Side chain swaps in a minibinder against a response regulator domain

The starting design is a 64-residue minibinder that lays its second and third helices against the target, a response regulatory domain-containing protein. The structures here are computed, and so are the rankings, which reflect predicted interface quality and no measurement of binding.

Target sequence: MPRVLVVDDQADVRAMISIVLRIHRFEIVEAGSAASALKLFEDASFDLAIVDIFLQGTNGSDLIAAMRARVLGLPVIAISGMTALDFLSETPELSDVVCLQKPFRPLDLMRAIESAMGSARPRGDAIAGAAL

Starting design: SEKESKRFVKRFKELVEGEIFNKEFEDIFDRLMERALNPAFPPYLRKEFIRILQEAVKKEEAMQ

Co-folded model of the target and the binder:
């Protein structure tokens, strides 16, 4: 079961993301700050990180860089209010990070996860994995 | 608008209470999720949406 670290300082947004992931049978660990995320990341293994770039008091792109320094090729989704193009322009060193623009729908999140983890697996069991 | 979002939350609640997890449910879920991610979305409606969504997950799991 894939373990996902979800980092967002807005508790309600984090809760909504976690509910979508729970529906799709991910194991979720939540962090409300970059500092707590790094602590959690040091103490456990994660298959994916979902990071809001706009974290209170810090830059989420610095968090992503720190995590990837520890785990080469860590799948990451960067959540942002800016477009993917604007994100790449401002952080070209993160060009291989999947960008998910807010606002998004549950399907957009699931597509981003598939892209980040390199899974193109057909949903042949789509009945069991259908949205809600 | 806030008025439209209230209507969506009310309808979402009705569908969950009735255990009606059809295409209308999915469409409203998608719309509310997108709206609720906007920081300007009323916090009381976001909290209500989250509460109803948690209930929907519990009910859907019980139907398996």
């Amino acid at each position: 079961m894939p373990r996902v670290l979800v980092v967002d300082d807005q508790a309600d947004v984090r809760a909504m993301i976690s509910i979508v992931l729970r529906i799709h049978r991910f194991e979720i660990v939540e962090a409300g700050s970059a500092a707590s995320a790094l602590k959690l990341f040091e103490d456990a293994s994660f298959d994916l990180a979902i990071v809001d770039i706009f974290l209170q008091g810090t830059n989420g792109s610095d968090l992503i860089a720190a995590m990837r320094a520890r785990v080469l090729g860590l799948p990451v989704i960067a959540i942002s209010g800016m477009t993917a193009l604007d994100f790449l322009s401002e952080t070209p060193e993160l060009s291989d990070v999947v960008c998910l623009q807010k606002p998004f729908r549950p399907l957009d999140l699931m597509r981003a996860i598939e892209s980040a983890m390199g899974s193109a697996r057909p949903r042949g069991d789509a009945i069991a994995g259908a949205a809600l | 608008s806030e008025k439209e979002s209230k209507r969506f939350v009310k309808r979402f609640k009705e569908l969950v209470e009735g255990e009606i997890f059809n295409k209308e449910f999915e469409d409203i879920f998608d719309r509310l999720m997108e709206r609720a991610l906007n920081p300007a979305f009323p916090p009381y409606l976001r909290k209500e949406f989250i509460r109803i969504l948690q209930e929907a997950v519990k009910k859907e799991e019980a139907m398996q």

Binder helix 3 follows a largely nonpolar stretch of target helix that includes Met16, Ile19 and Ile23. Binder helix 2 shares Met16 and reaches across to target residues Pro103 through Pro106. Each variant is made from the best design so far, called the template, and compared with it.

The first variant, F29W, ranks far worse. In helix 2, the binder's Phe29 rests against target Pro106 and Leu132. With tryptophan the binder cannot be placed reliably, so it is only a guess that the larger ring lacks room.

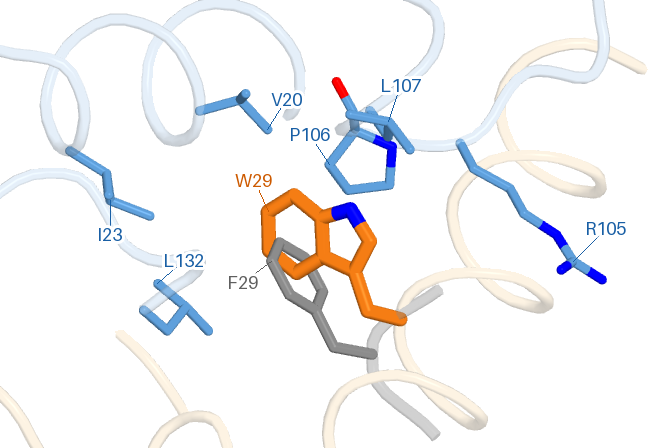
F29W, overlaid on the template's pose near target Val20, Ile23, Pro106 and Leu132, with the old side chain gray, the new one orange and target residues blue. These views use one predicted model apiece and draw its polar contacts as dashes; the text goes by what most predictions agree on, which may be fewer bonds.

L37V, further along helix 2, also ranks far worse. The binder's Leu37 touches target Val13, Met16, Pro103 and Phe104, joining both sides of the site. Valine yields no dependable pose, perhaps because it is too short to span them.

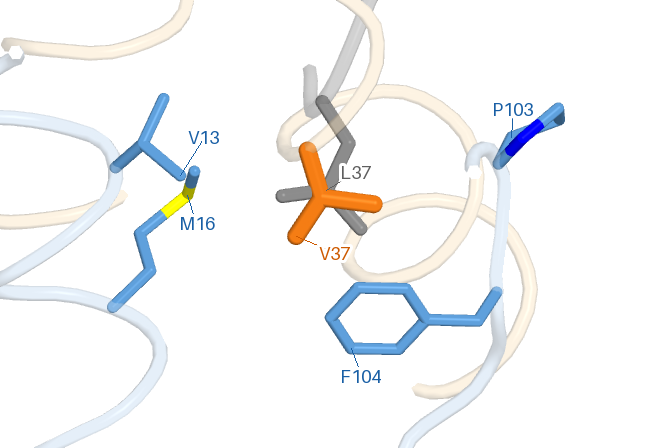
L37V beside target Val13, Met16, Pro103 and Phe104.

With M33L, the design ranks far worse. Met33, in binder helix 2, lies among target Met16, Val20 and Pro106, and leucine leaves the docking uncertain. Both side chains are nonpolar, which suggests a problem of shape.

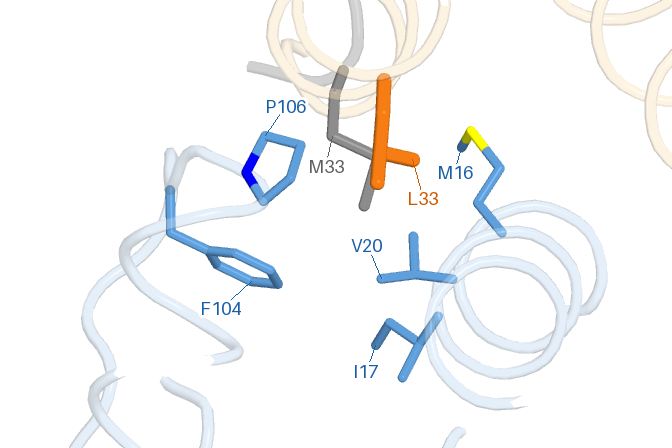
M33L among target Met16, Val20, Phe104 and Pro106.

Pairing F25W with F29Y in helix 2 ranks far worse. The binder's Phe25 has no stable target contact, while tyrosine at 29 adds a polar hydroxyl to a ring that had nonpolar partners. No trustworthy pose emerges, and neither swap can be blamed alone.

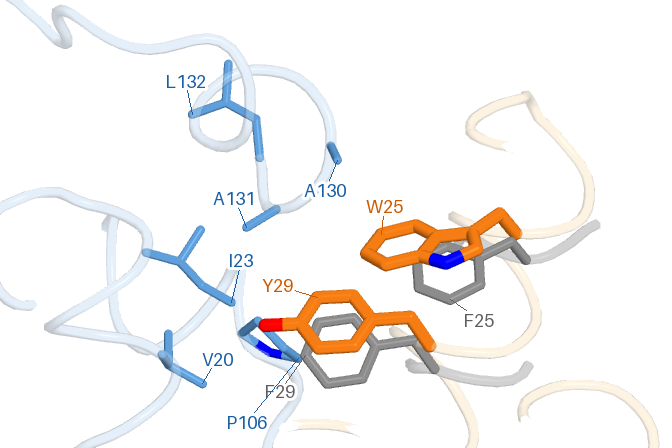
F25W and F29Y near target Val20, Ile23, Pro106 and Leu132.

M33L together with Q54F ranks far worse. The second swap replaces Gln54, which touches target Ile19 from binder helix 3. The placement is again unreliable, and since M33L does that by itself, this says little about phenylalanine at 54.

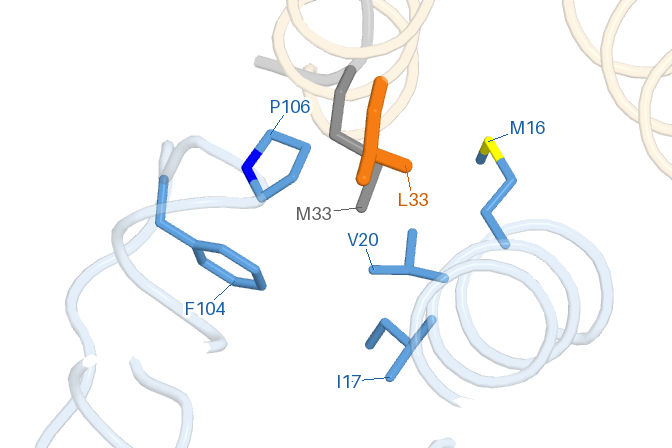
The M33L swap of this pair, with target Met16, Val20, Phe104 and Pro106.

E34F ranks better and becomes the template. In binder helix 2, Glu34 touched target Pro103 and formed a salt bridge with Arg105. Phenylalanine gives up the charge pair, keeps both neighbors and adds target Phe104, so covering this loop with a ring seems worth more than the bridge. Elsewhere, binder Phe29 gains target Ile23 and binder Val57 gains Arg22, while binder Arg46 loses its salt bridge to Asp12 and binder Gln54 leaves Ile19.

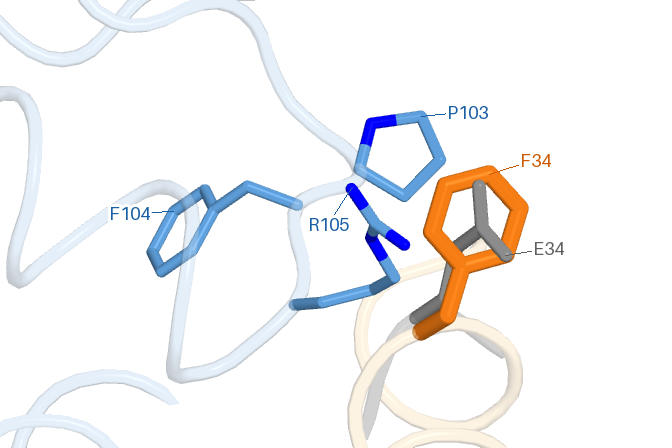
E34F against target Pro103, Phe104 and Arg105.

On this template, M33I ranks about the same and is set aside. Methionine here touches target Met16, Val20, Phe104 and Pro106, whereas isoleucine keeps only Val20 and Pro106. Isoleucine branches closer to the backbone than leucine and may fit more easily, although the two were tried on different templates.

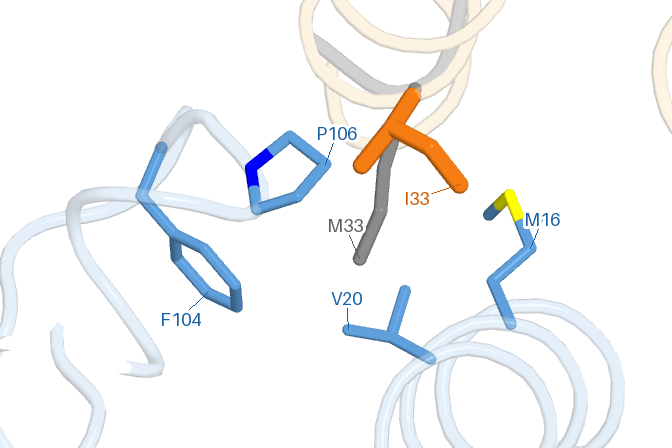
M33I with target Met16, Val20, Phe104 and Pro106, the old binder overlaid on the new pose.

L53G, in helix 3, ranks better and is carried forward. The binder's Leu53 pressed against target Ile19, which glycine hardly reaches. However, binder Phe29 now meets target Ile19 and Val20, and binder Gln54 returns to Ile19. Removing bulk plausibly lets these neighbors settle onto the target helix, outweighing glycine's usual cost to helix stability.

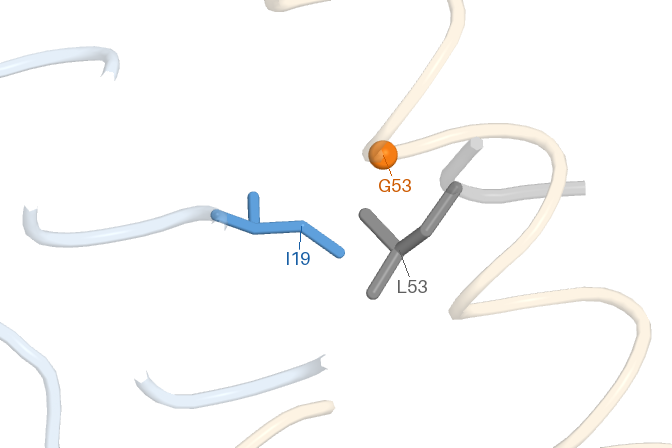
L53G next to target Ile19.

R31E leaves the ranking essentially unchanged, so the template stays. Arg31, in binder helix 2, has no lasting target contact, and glutamate forms a salt bridge with target Arg105. Charge pairs exposed to water often contribute little, which may be the case here.

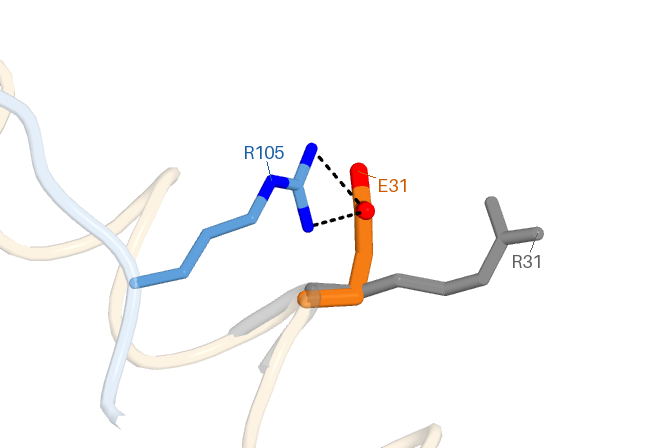
R31E and target Arg105.

F29L ranks level with the template and is not kept. The binder's ring covered target Ile19, Val20, Ile23 and Pro106, and leucine only grazes the last three. Other gains may compensate: binder Phe25 reaches target Ile23, binder Ile50 reaches Ile19, and binder Asp30 pairs with Arg105.

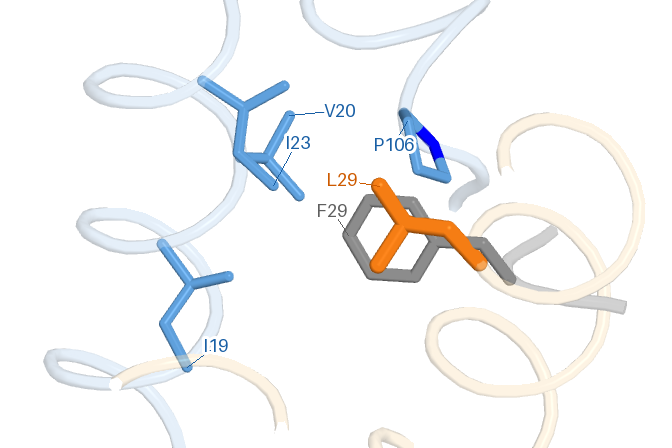
F29L among target Ile19, Val20, Ile23 and Pro106.

Combining M33I with E60I ranks better, and both swaps enter the template. In binder helix 3, position 60 trades a salt bridge with target Arg25 for nonpolar contact with Ile23. Binder Ile33 holds target Met16, Val20 and Pro106 but lets go of Phe104, and binder Asp30 gains a salt bridge to Arg105. M33I alone was neutral on an earlier template, which hints at a role for Ile60, but no variant isolates it.

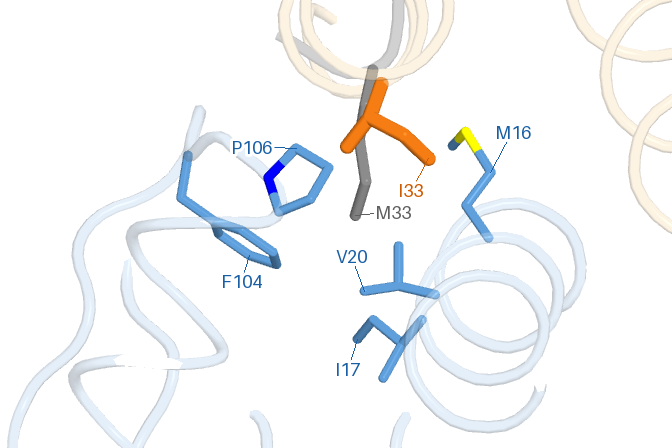
The M33I swap of this pair, with target Met16, Val20, Phe104 and Pro106.

D30W ranks far worse. Asp30, in binder helix 2, sat against target Pro106 and paired with Arg105. Tryptophan keeps Pro106 but exchanges Arg105 for target His24 and Met110. Meanwhile binder Phe29, Phe34 and Leu37 lose target Pro106, Pro103 and Val13, respectively, as though the big ring levers the helix out of place.

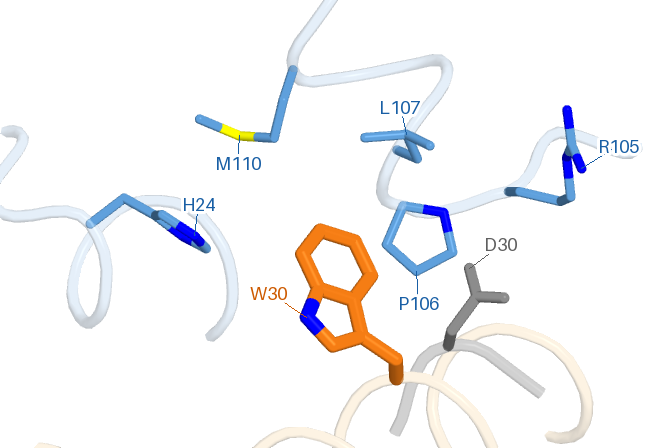
D30W near target His24, Arg105, Pro106 and Met110.

G53A ranks about even, and glycine stays. Alanine restores contact with target Ile19, while binder Ile60 loses target Ile23, and the two effects may cancel. The position appears to have room for a methyl group.

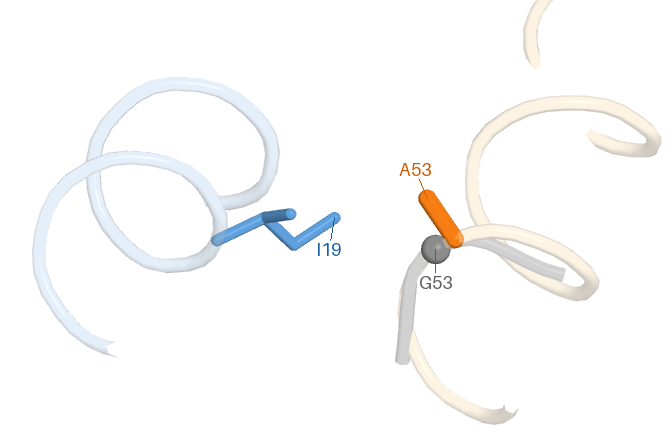
G53A next to target Ile19.

E4R makes no real difference to the ranking. Position 4 lies in binder helix 1, where neither side chain holds a contact with the target, so the charge reversal probably goes unfelt at the interface.

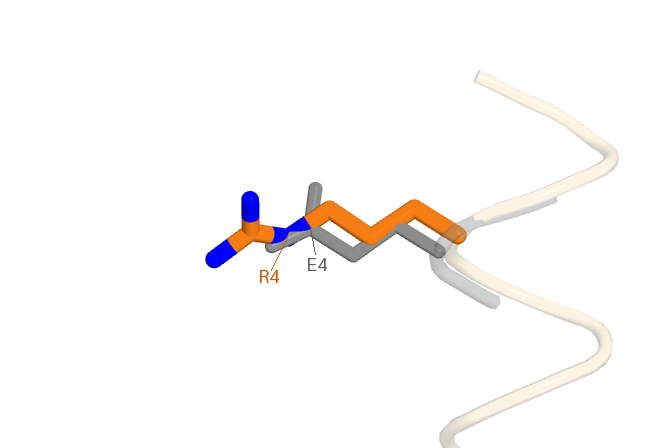
E4R, with no target residue close enough to draw.

With F34Y, the ranking holds steady and the template keeps phenylalanine. Both rings lie against target Pro103, Phe104 and Arg105, suggesting that the ring does the work and the hydroxyl adds little.

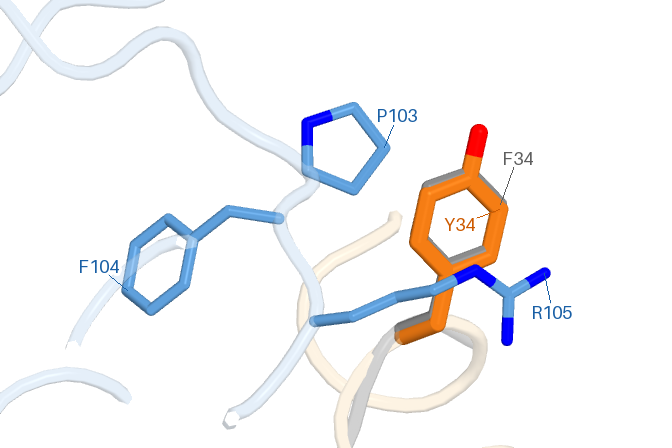
F34Y against target Pro103, Phe104 and Arg105.

I50F ranks far worse. From binder helix 3, Ile50 touches target Asp12, Ala15 and Met16. Phenylalanine keeps these and adds Ile19, and binder Arg46 regains its salt bridge to Asp12. Yet binder Arg46 and Phe49 both come away from target Met16, so the ring may disrupt packing that matters more than the gains.

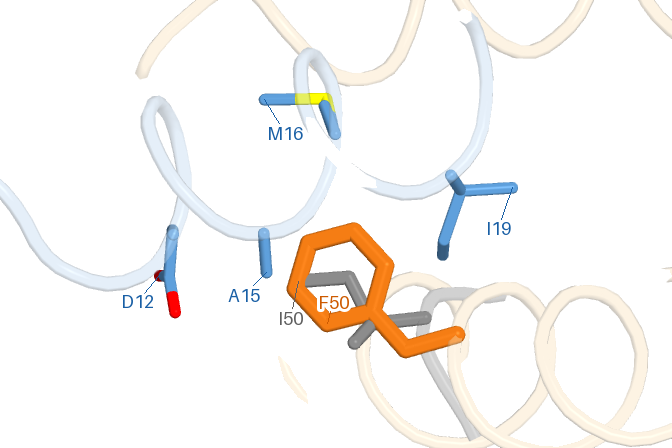
I50F beside target Asp12, Ala15, Met16 and Ile19.

Y44K ranks much like the template and is left out. Neither tyrosine nor lysine at this spot in binder helix 3 engages the target consistently, which fits the lack of change.

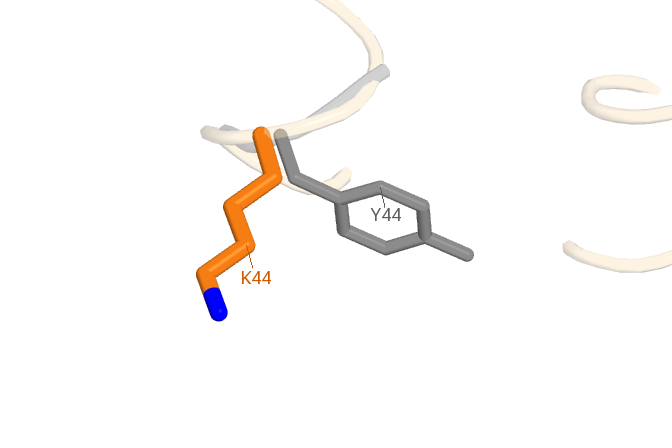
Y44K, with no target residue near enough to show.

F29A with I60W ranks worse. Alanine gives up the binder's contacts from position 29 to target Ile19, Val20, Ile23 and Pro106, while tryptophan at 60 keeps target Ile23 and adds Arg25. Losing the phenyl ring is a likely cause, though the swaps are not tested separately.

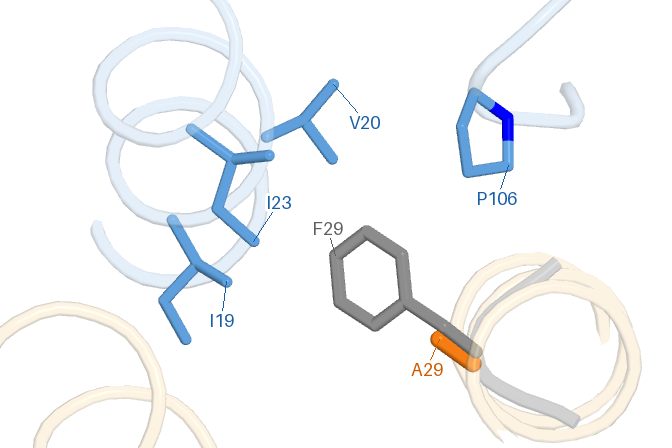
The F29A swap of this pair, with target Ile19, Val20, Ile23 and Pro106.

The best design overall carries M33I, E34F, L53G and E60I. It ranks far better than the start, and its interface is predicted with confidence.

Final design: SEKESKRFVKRFKELVEGEIFNKEFEDIFDRLIFRALNPAFPPYLRKEFIRIGQEAVKKIEAMQ

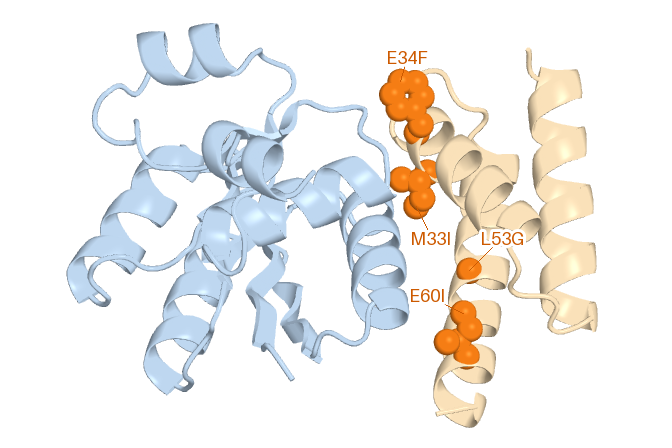
The final complex, with the target pale blue, the binder pale orange and the side chains that differ from the start as orange spheres.

The predictions favor a binder that covers the target's Met16, Ile19, Val20 and Ile23, along with Pro103 through Pro106, using nonpolar side chains of closely matched size. On binder helix 2, that means phenylalanine or leucine at 29, isoleucine or methionine at 33, phenylalanine or tyrosine at 34 and leucine at 37, with aspartate at 30 facing target Arg105. On helix 3, they favor isoleucine at 50, with binder Arg46 and Phe49 against target Met16, and glycine or alanine at 53. Isoleucine suits position 60, at least alongside binder Ile33.

The swaps to avoid, by the same predictions, are tryptophan at 29 or 30, phenylalanine at 50, leucine at 33 and valine at 37. An extra salt bridge from position 31 or a charge change away from the interface brings no predicted benefit.